# Mutating a nanobody against a bacterial toxin

The target is a bacterial toxin: MLKILTSPEAENDLDEIWWYIAQDNPDSADKLLDEIEETSRKLARFINMGRSRDELHPGLKSFPVGMYLIFYMPICGGIEIVRVLHGMMDIDSFF

Starting nanobody, with each chain numbered sequentially: EVQLVESGGGLVQPGGSLRLSCAASGRTSSIKLMAWYRQAPGKGRELVAGILRFGFATYADSVKGRFTISRDNAKNTLYLQMNSLRPEDTAVYYCAAAVRLKRTSASEIAEVMDYWGQGTLVTVSS

Modelled complex:
Amino acid sequence: MLKILTSPEAENDLDEIWWYIAQDNPDSADKLLDEIEETSRKLARFINMGRSRDELHPGLKSFPVGMYLIFYMPICGGIEIVRVLHGMMDIDSFF
Amino acid sequence: EVQLVESGGGLVQPGGSLRLSCAASGRTSSIKLMAWYRQAPGKGRELVAGILRFGFATYADSVKGRFTISRDNAKNTLYLQMNSLRPEDTAVYYCAAAVRLKRTSASEIAEVMDYWGQGTLVTVSS
Repeated sequence: MLKILTSPEAENDLDEIWWYIAQDNPDSADKLLDEIEETSRKLARFINMGRSRDELHPGLKSFPVGMYLIFYMPICGGIEIVRVLHGMMDIDSFF
Repeated sequence: EVQLVESGGGLVQPGGSLRLSCAASGRTSSIKLMAWYRQAPGKGRELVAGILRFGFATYADSVKGRFTISRDNAKNTLYLQMNSLRPEDTAVYYCAAAVRLKRTSASEIAEVMDYWGQGTLVTVSS
């Protein structure tokens, strides 16, 4: 129904997050990725739930899941997940 | 499909070094993760080290500072440099690869691996 596109950069972000957490607990890694996926579905329905991040890029929004931030943009029929970054990272350097 | 062939195992004295190699062939461009596992006599299989396609590497606490995982994507070869070897490092070492990191409930990290090598024996003994 609603479209959720994931950029190549976000795909790599998710791979690194999963592998990093899975060392300690694969179930926790899976649960976080499940939460990110579920949150992404909510964001596609309620696009304005996220915080505006126009200072980084016009139209960009962010929404937290645990220690991470989902960065996304509206597209026709849904959203695109642009990056998924740890909240302690230097966010400006990724945009 | 992907095939993995390990080499470099052998007998070495405590404090010695070995370098394991794992040659990957087949559809290797789709590999996201490669890893070394080991299984000591009477013990379960454990993750030693893993490395993602772009070089992000992790290590078991028991081998940090002594072992180095590396990956040569041009040669499709995974390496494990093992230094300061101890008797407890004695095990069969397995190369493993995953082409897709799963997002379903896996009870063990090993369940993510799509391909396994046959193993190479490392014996550390006086």

All structures and binding effects here are computed predictions, not experimental measurements.

## Trial 1

Binder L52, in CDR2, rests against target D15, E16 and W19; S105, in CDR3, grazes target D27 and D30. True or false: L52N with S105Y would favor binding relative to the starting design.

Prediction: False; binding is strongly disfavored. No reliable pose emerges. Polar asparagine may suit W19 poorly, but the mutations' effects cannot be separated. The start remains the working design, which changes only when a trial improves on it.

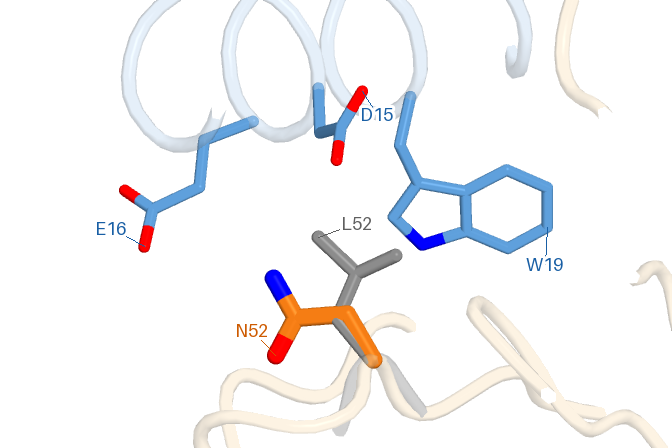
L52N overlaid on the earlier pose, with the old side chain gray, the new one orange and target D15, E16 and W19 blue. Dashes in these pictures mark polar contacts in a single prediction; the description keeps to bonds found in a majority of the models.

## Trial 2

Binder G50 (CDR2) lightly contacts target W19, and binder T104 (CDR3) brushes target D30. True or false: G50L with T104K would cost some binding.

Prediction: True, some binding is lost. The variant cannot be placed reliably. Leucine may crowd W19, though the lysine could also be responsible.

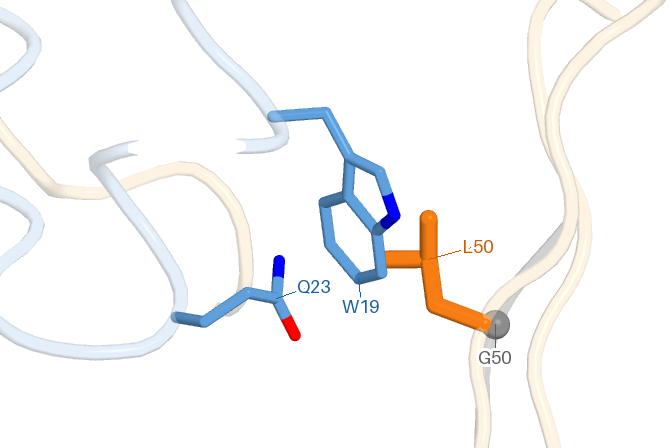
G50L overlaid on the earlier pose, beside target W19 and Q23.

## Trial 3

In CDR3, S105 skims target D27 and D30, while I109 lies against target W18, W19 and A22. With S105H and I109M, does the nanobody bind the target better or worse than the working design?

Prediction: Far worse. The binding arrangement is uncertain. Either bulkier histidine or longer methionine might disturb the loop's fit.

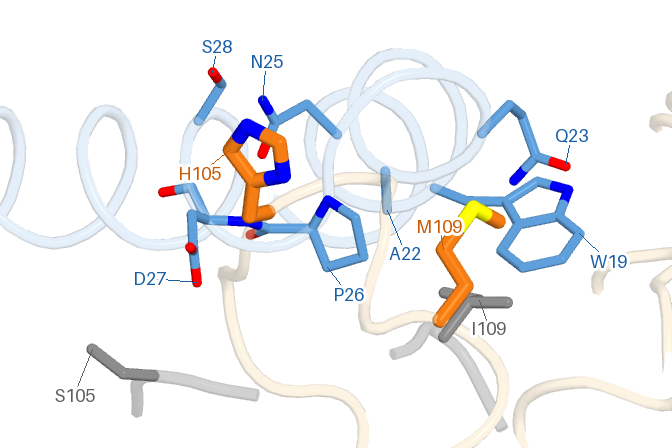
S105H and I109M overlaid on the earlier pose, near target W19, A22, Q23, P26 and D27.

## Trial 4

Binder T58, in CDR2, touches and hydrogen-bonds to target W19 and Q23. True or false: T58Q would favor binding relative to the working design.

Prediction: True, and T58Q is carried forward. Glutamine touches the same residues without the hydrogen bonds. Binder K102 gains contact with target D30, binder I109 trades target W18 for Q23, and framework L47 leaves target W19. These shifts do not clearly explain the gain.

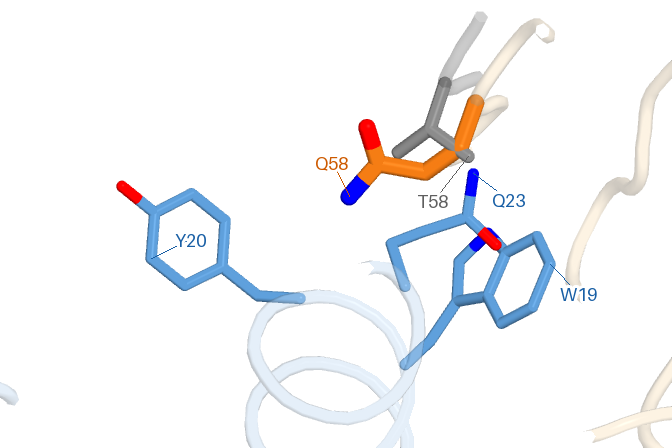
T58Q beside target W19, Y20 and Q23.

## Trial 5

Binder G50, lacking a side chain, only just reaches target W19. True or false: G50R would weaken binding.

Prediction: True, severely. No dependable pose is found. Both leucine and arginine appear here in poorer variants, suggesting little room beside W19.

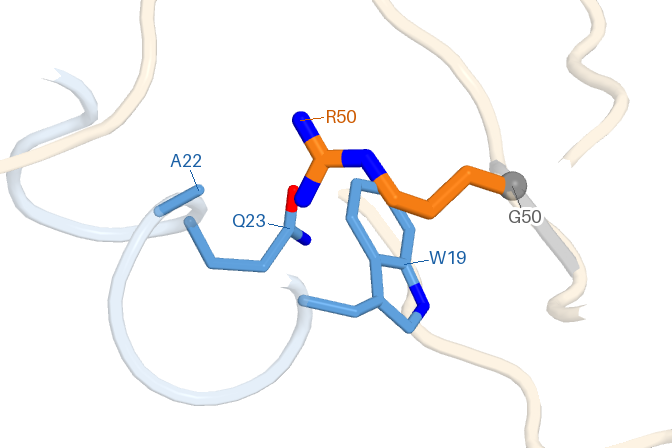
G50R overlaid on the earlier pose, near target W19, A22 and Q23.

## Trial 6

Binder L101, in CDR3, nestles against target D15 and W18. Does L101Y leave the nanobody a better or a worse binder?

Prediction: Much worse. The complex cannot be modelled with confidence. Tyrosine's rigid ring is perhaps too large for the space leucine fills.

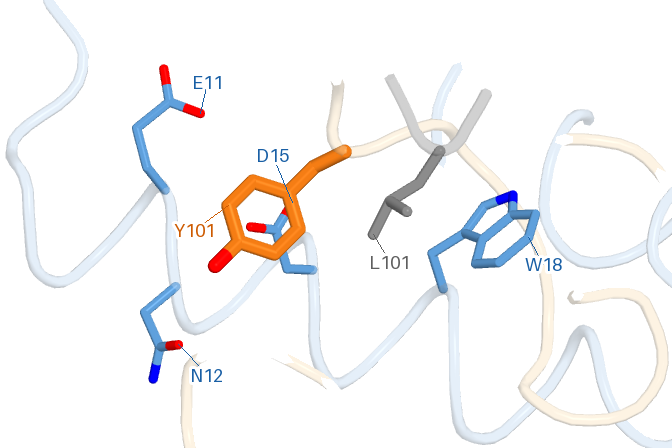
L101Y overlaid on the earlier pose, near target E11, N12, D15 and W18.

## Trial 7

In CDR2, F54 contacts target N12, and Q58 contacts target W19 and Q23. True or false: F54T with Q58H would favor binding.

Prediction: True, and both join the working design. Those contacts persist, while T54 adds a hydrogen bond to target E16 and H58 hydrogen-bonds to target Q23. Polar pairing may help, but this trial cannot credit either mutation alone.

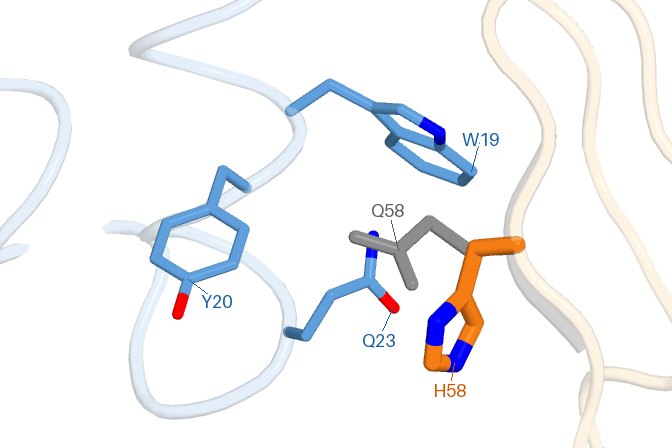
Q58H beside target W19, Y20 and Q23.

## Trial 8

Binder E108, in CDR3, makes glancing contact with target P26. True or false: E108M would cost some binding.

Prediction: True, binding declines. Methionine touches P26 just as lightly, so the contacts leave the loss unexplained.

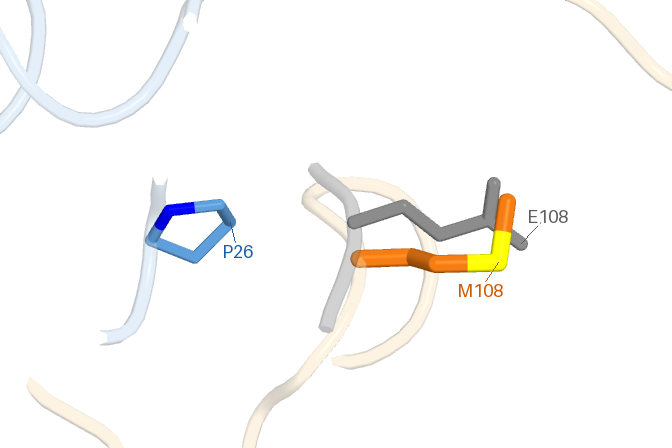
E108M beside target P26.

## Trial 9

Binder L101 presents a nonpolar side chain to target D15 and W18. Is binding better or worse with L101H?

Prediction: Far worse. Histidine keeps both partners and hydrogen-bonds to D15, while binder R103 and I109 reach target L33 and W18, respectively. However, binder K102 loses contact with target D30 and L33 and its salt bridge to D34. The loop's rearrangement probably costs more than the hydrogen bond repays.

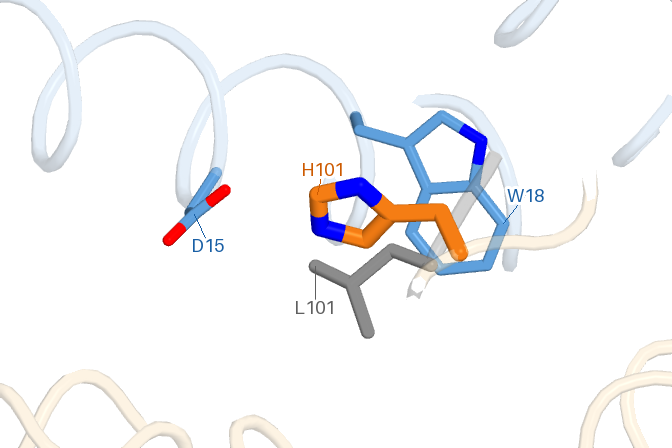
L101H beside target D15 and W18.

## Trial 10

Binder T54 touches target N12 and hydrogen-bonds to E16; S107, in CDR3, grazes target P26. True or false: T54L with S107T would favor binding.

Prediction: False; binding falls sharply. There is no trustworthy pose. Leucine lacks threonine's hydroxyl, but its shape or the added methyl at 107 could equally matter.

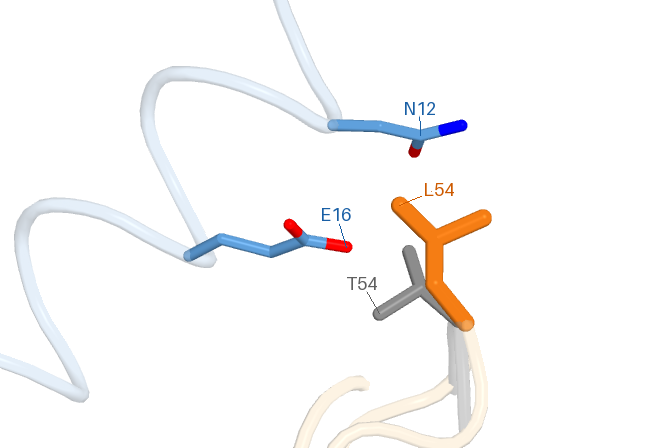
T54L overlaid on the earlier pose, near target N12 and E16.

## Trial 11

Binder T54 sits against target N12 and hydrogen-bonds to target E16. True or false: T54A would sacrifice some binding.

Prediction: True, binding weakens. Alanine makes no lasting target contact, although binder L101 gains a backbone hydrogen bond with target W18. A lone methyl is probably too short to reach N12 or E16.

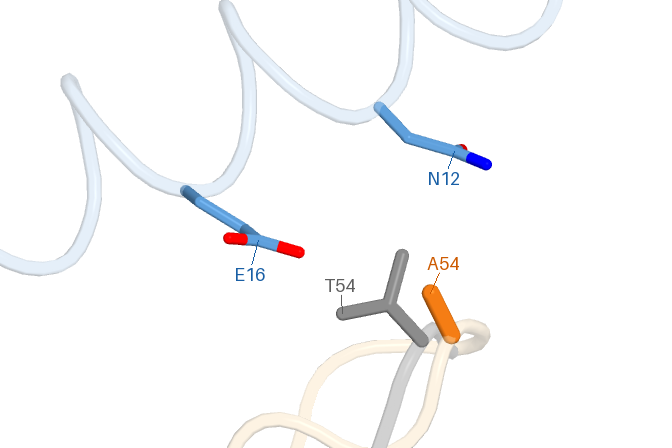
T54A beside target N12 and E16.

## Trial 12

Binder K102, in CDR3, lies along target D30 and L33 and forms a salt bridge with D34. Does K102W leave the nanobody binding the target better or worse than the working design?

Prediction: Better, and K102W is kept. Tryptophan covers target D30, L33, D34 and E37 and hydrogen-bonds to D34. Binder R103 gains salt bridges to D34 and E37. The broad ring likely improves packing while the neighboring arginine takes over the charge pairing.

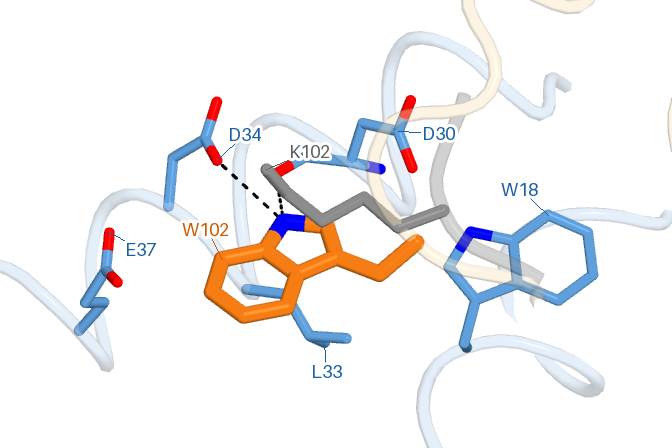
K102W among target W18, D30, L33, D34 and E37.

## Trial 13

Binder H58 contacts target W19 and Q23, hydrogen-bonding to the latter. True or false: H58Q would favor binding relative to the working design.

Prediction: False; binding is essentially unaffected, and H58 stays. Glutamine keeps the packing without the hydrogen bond, which therefore seems to add little. This hints that F54T mattered more in trial 7, though the surrounding design has since changed.

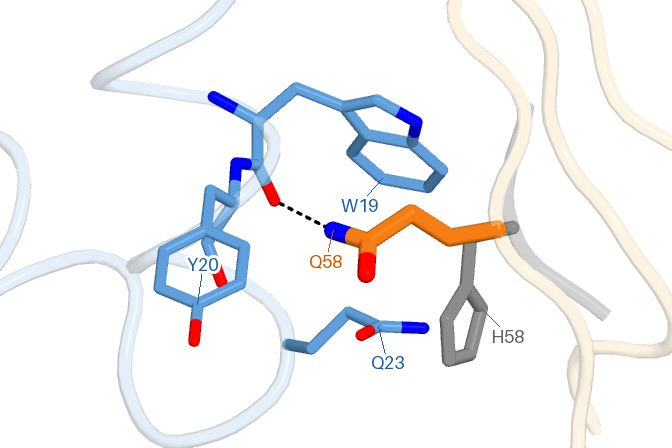
H58Q beside target W19, Y20 and Q23.

## Trial 14

Binder E108 only brushes target P26. True or false: E108N would cost some binding.

Prediction: False; binding is about equal, and E108 stays. Asparagine keeps the same faint contact. Since it is also uncharged, charge removal alone is unlikely to explain E108M; polarity may be what counts.

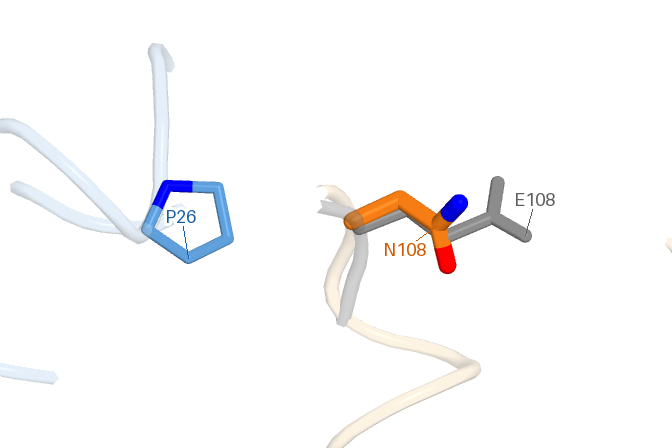
E108N beside target P26.

## Trial 15

Binder L101 still rests on target D15 and W18. Compared with the working design, does the L101K variant bind the target better or worse?

Prediction: Much worse. Lysine finds no stable partner, even with acidic D15 available. Binder K32 loses its packing against D15, and binder W102 loses its contact with target D30 and hydrogen bond to D34. Binder W102 and I109 now reach target W18, and binder T104 gains a backbone hydrogen bond with target D30. Replacing leucine with a charged residue appears to unseat the loop.

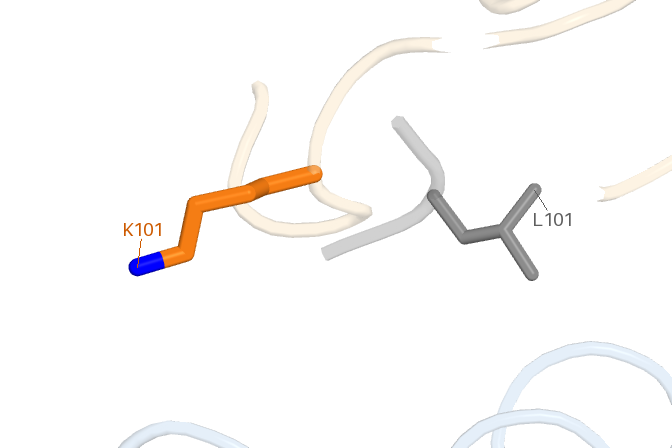
L101K, with the earlier binder overlaid on the new pose.

## Trial 16

Binder T54 meets target N12 and hydrogen-bonds to E16. True or false: T54Y would favor binding.

Prediction: False; binding looks about the same, and T54 stays. Tyrosine touches N12 without bonding to E16. That bond thus seems dispensable, perhaps because the ring's packing compensates in a way alanine cannot.

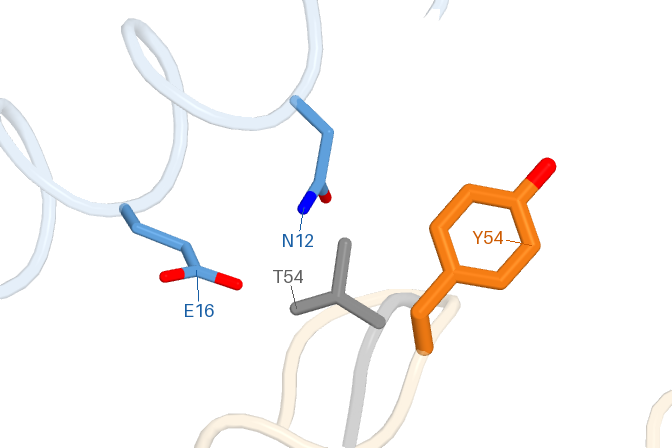
T54Y beside target N12 and E16.

## Trial 17

In CDR3, R103 forms salt bridges with target D34 and E37 and a backbone hydrogen bond with D30. Binder I109 contacts target W19, A22 and Q23. True or false: R103S with I109M would cost some binding.

Prediction: True, some binding is lost. Serine keeps the backbone bond but not the salt bridges. Methionine keeps isoleucine's partners and adds target W18, which also gains a backbone hydrogen bond with binder L101. Lost charge pairing is a plausible cause, but neither mutation is tested alone.

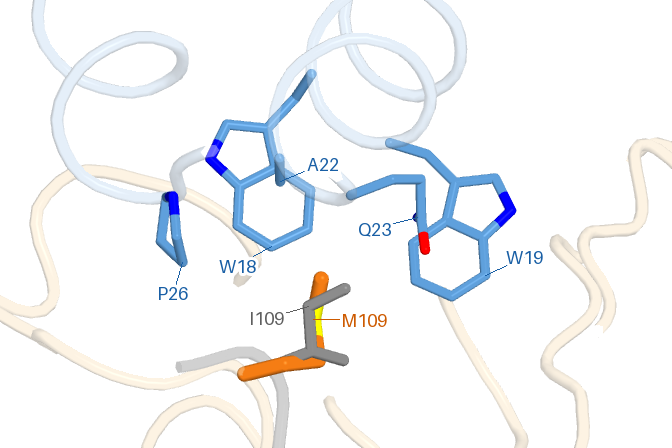
I109M among target W18, W19, A22, Q23 and P26.

## What this target wants from a binder

The best design carries F54T, T58H and K102W. It is predicted to bind far better than the start, through a confidently modelled interface.

Final sequence: EVQLVESGGGLVQPGGSLRLSCAASGRTSSIKLMAWYRQAPGKGRELVAGILRTGFAHYADSVKGRFTISRDNAKNTLYLQMNSLRPEDTAVYYCAAAVRLWRTSASEIAEVMDYWGQGTLVTVSS

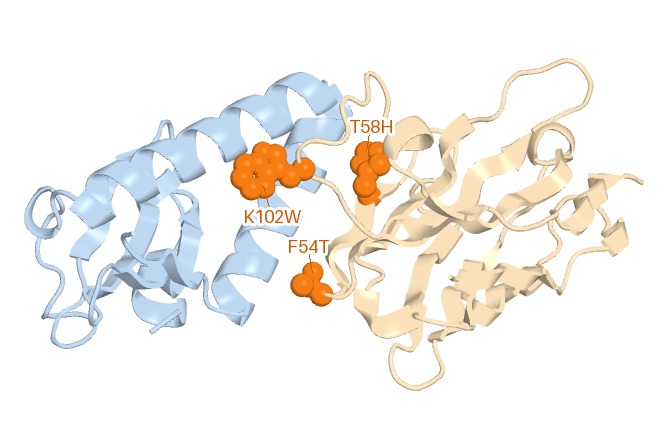
The final complex, with the target pale blue, the binder pale orange and side chains that differ from the start as orange spheres.

The predictions favor nonpolar packing around W18 and W19 on the target's helical surface. Binder L33, L52, F56 and I109 meet W19, while L101 and V112 meet W18. Leucine is strongly preferred at 101 over tyrosine, histidine or lysine.

They also favor pairing the target's acidic residues with well-placed positive charges: binder K32 with target D15, and binder R103 with target D34 and E37. Beside that arginine, tryptophan at 102 is preferred to lysine. Binder position 54 accepts threonine or tyrosine against target N12, position 58 histidine or glutamine against target W19 and Q23, and position 108 polar glutamate or asparagine.

The predictions argue against bulk at binder position 50, alanine at 54 and methionine at 108. L52N, T54L, R103S, I109M and the mutations at 104, 105 and 107 warrant caution, though each appears only in a pair. An added hydrogen bond is no assurance of better predicted binding if the neighboring contacts suffer.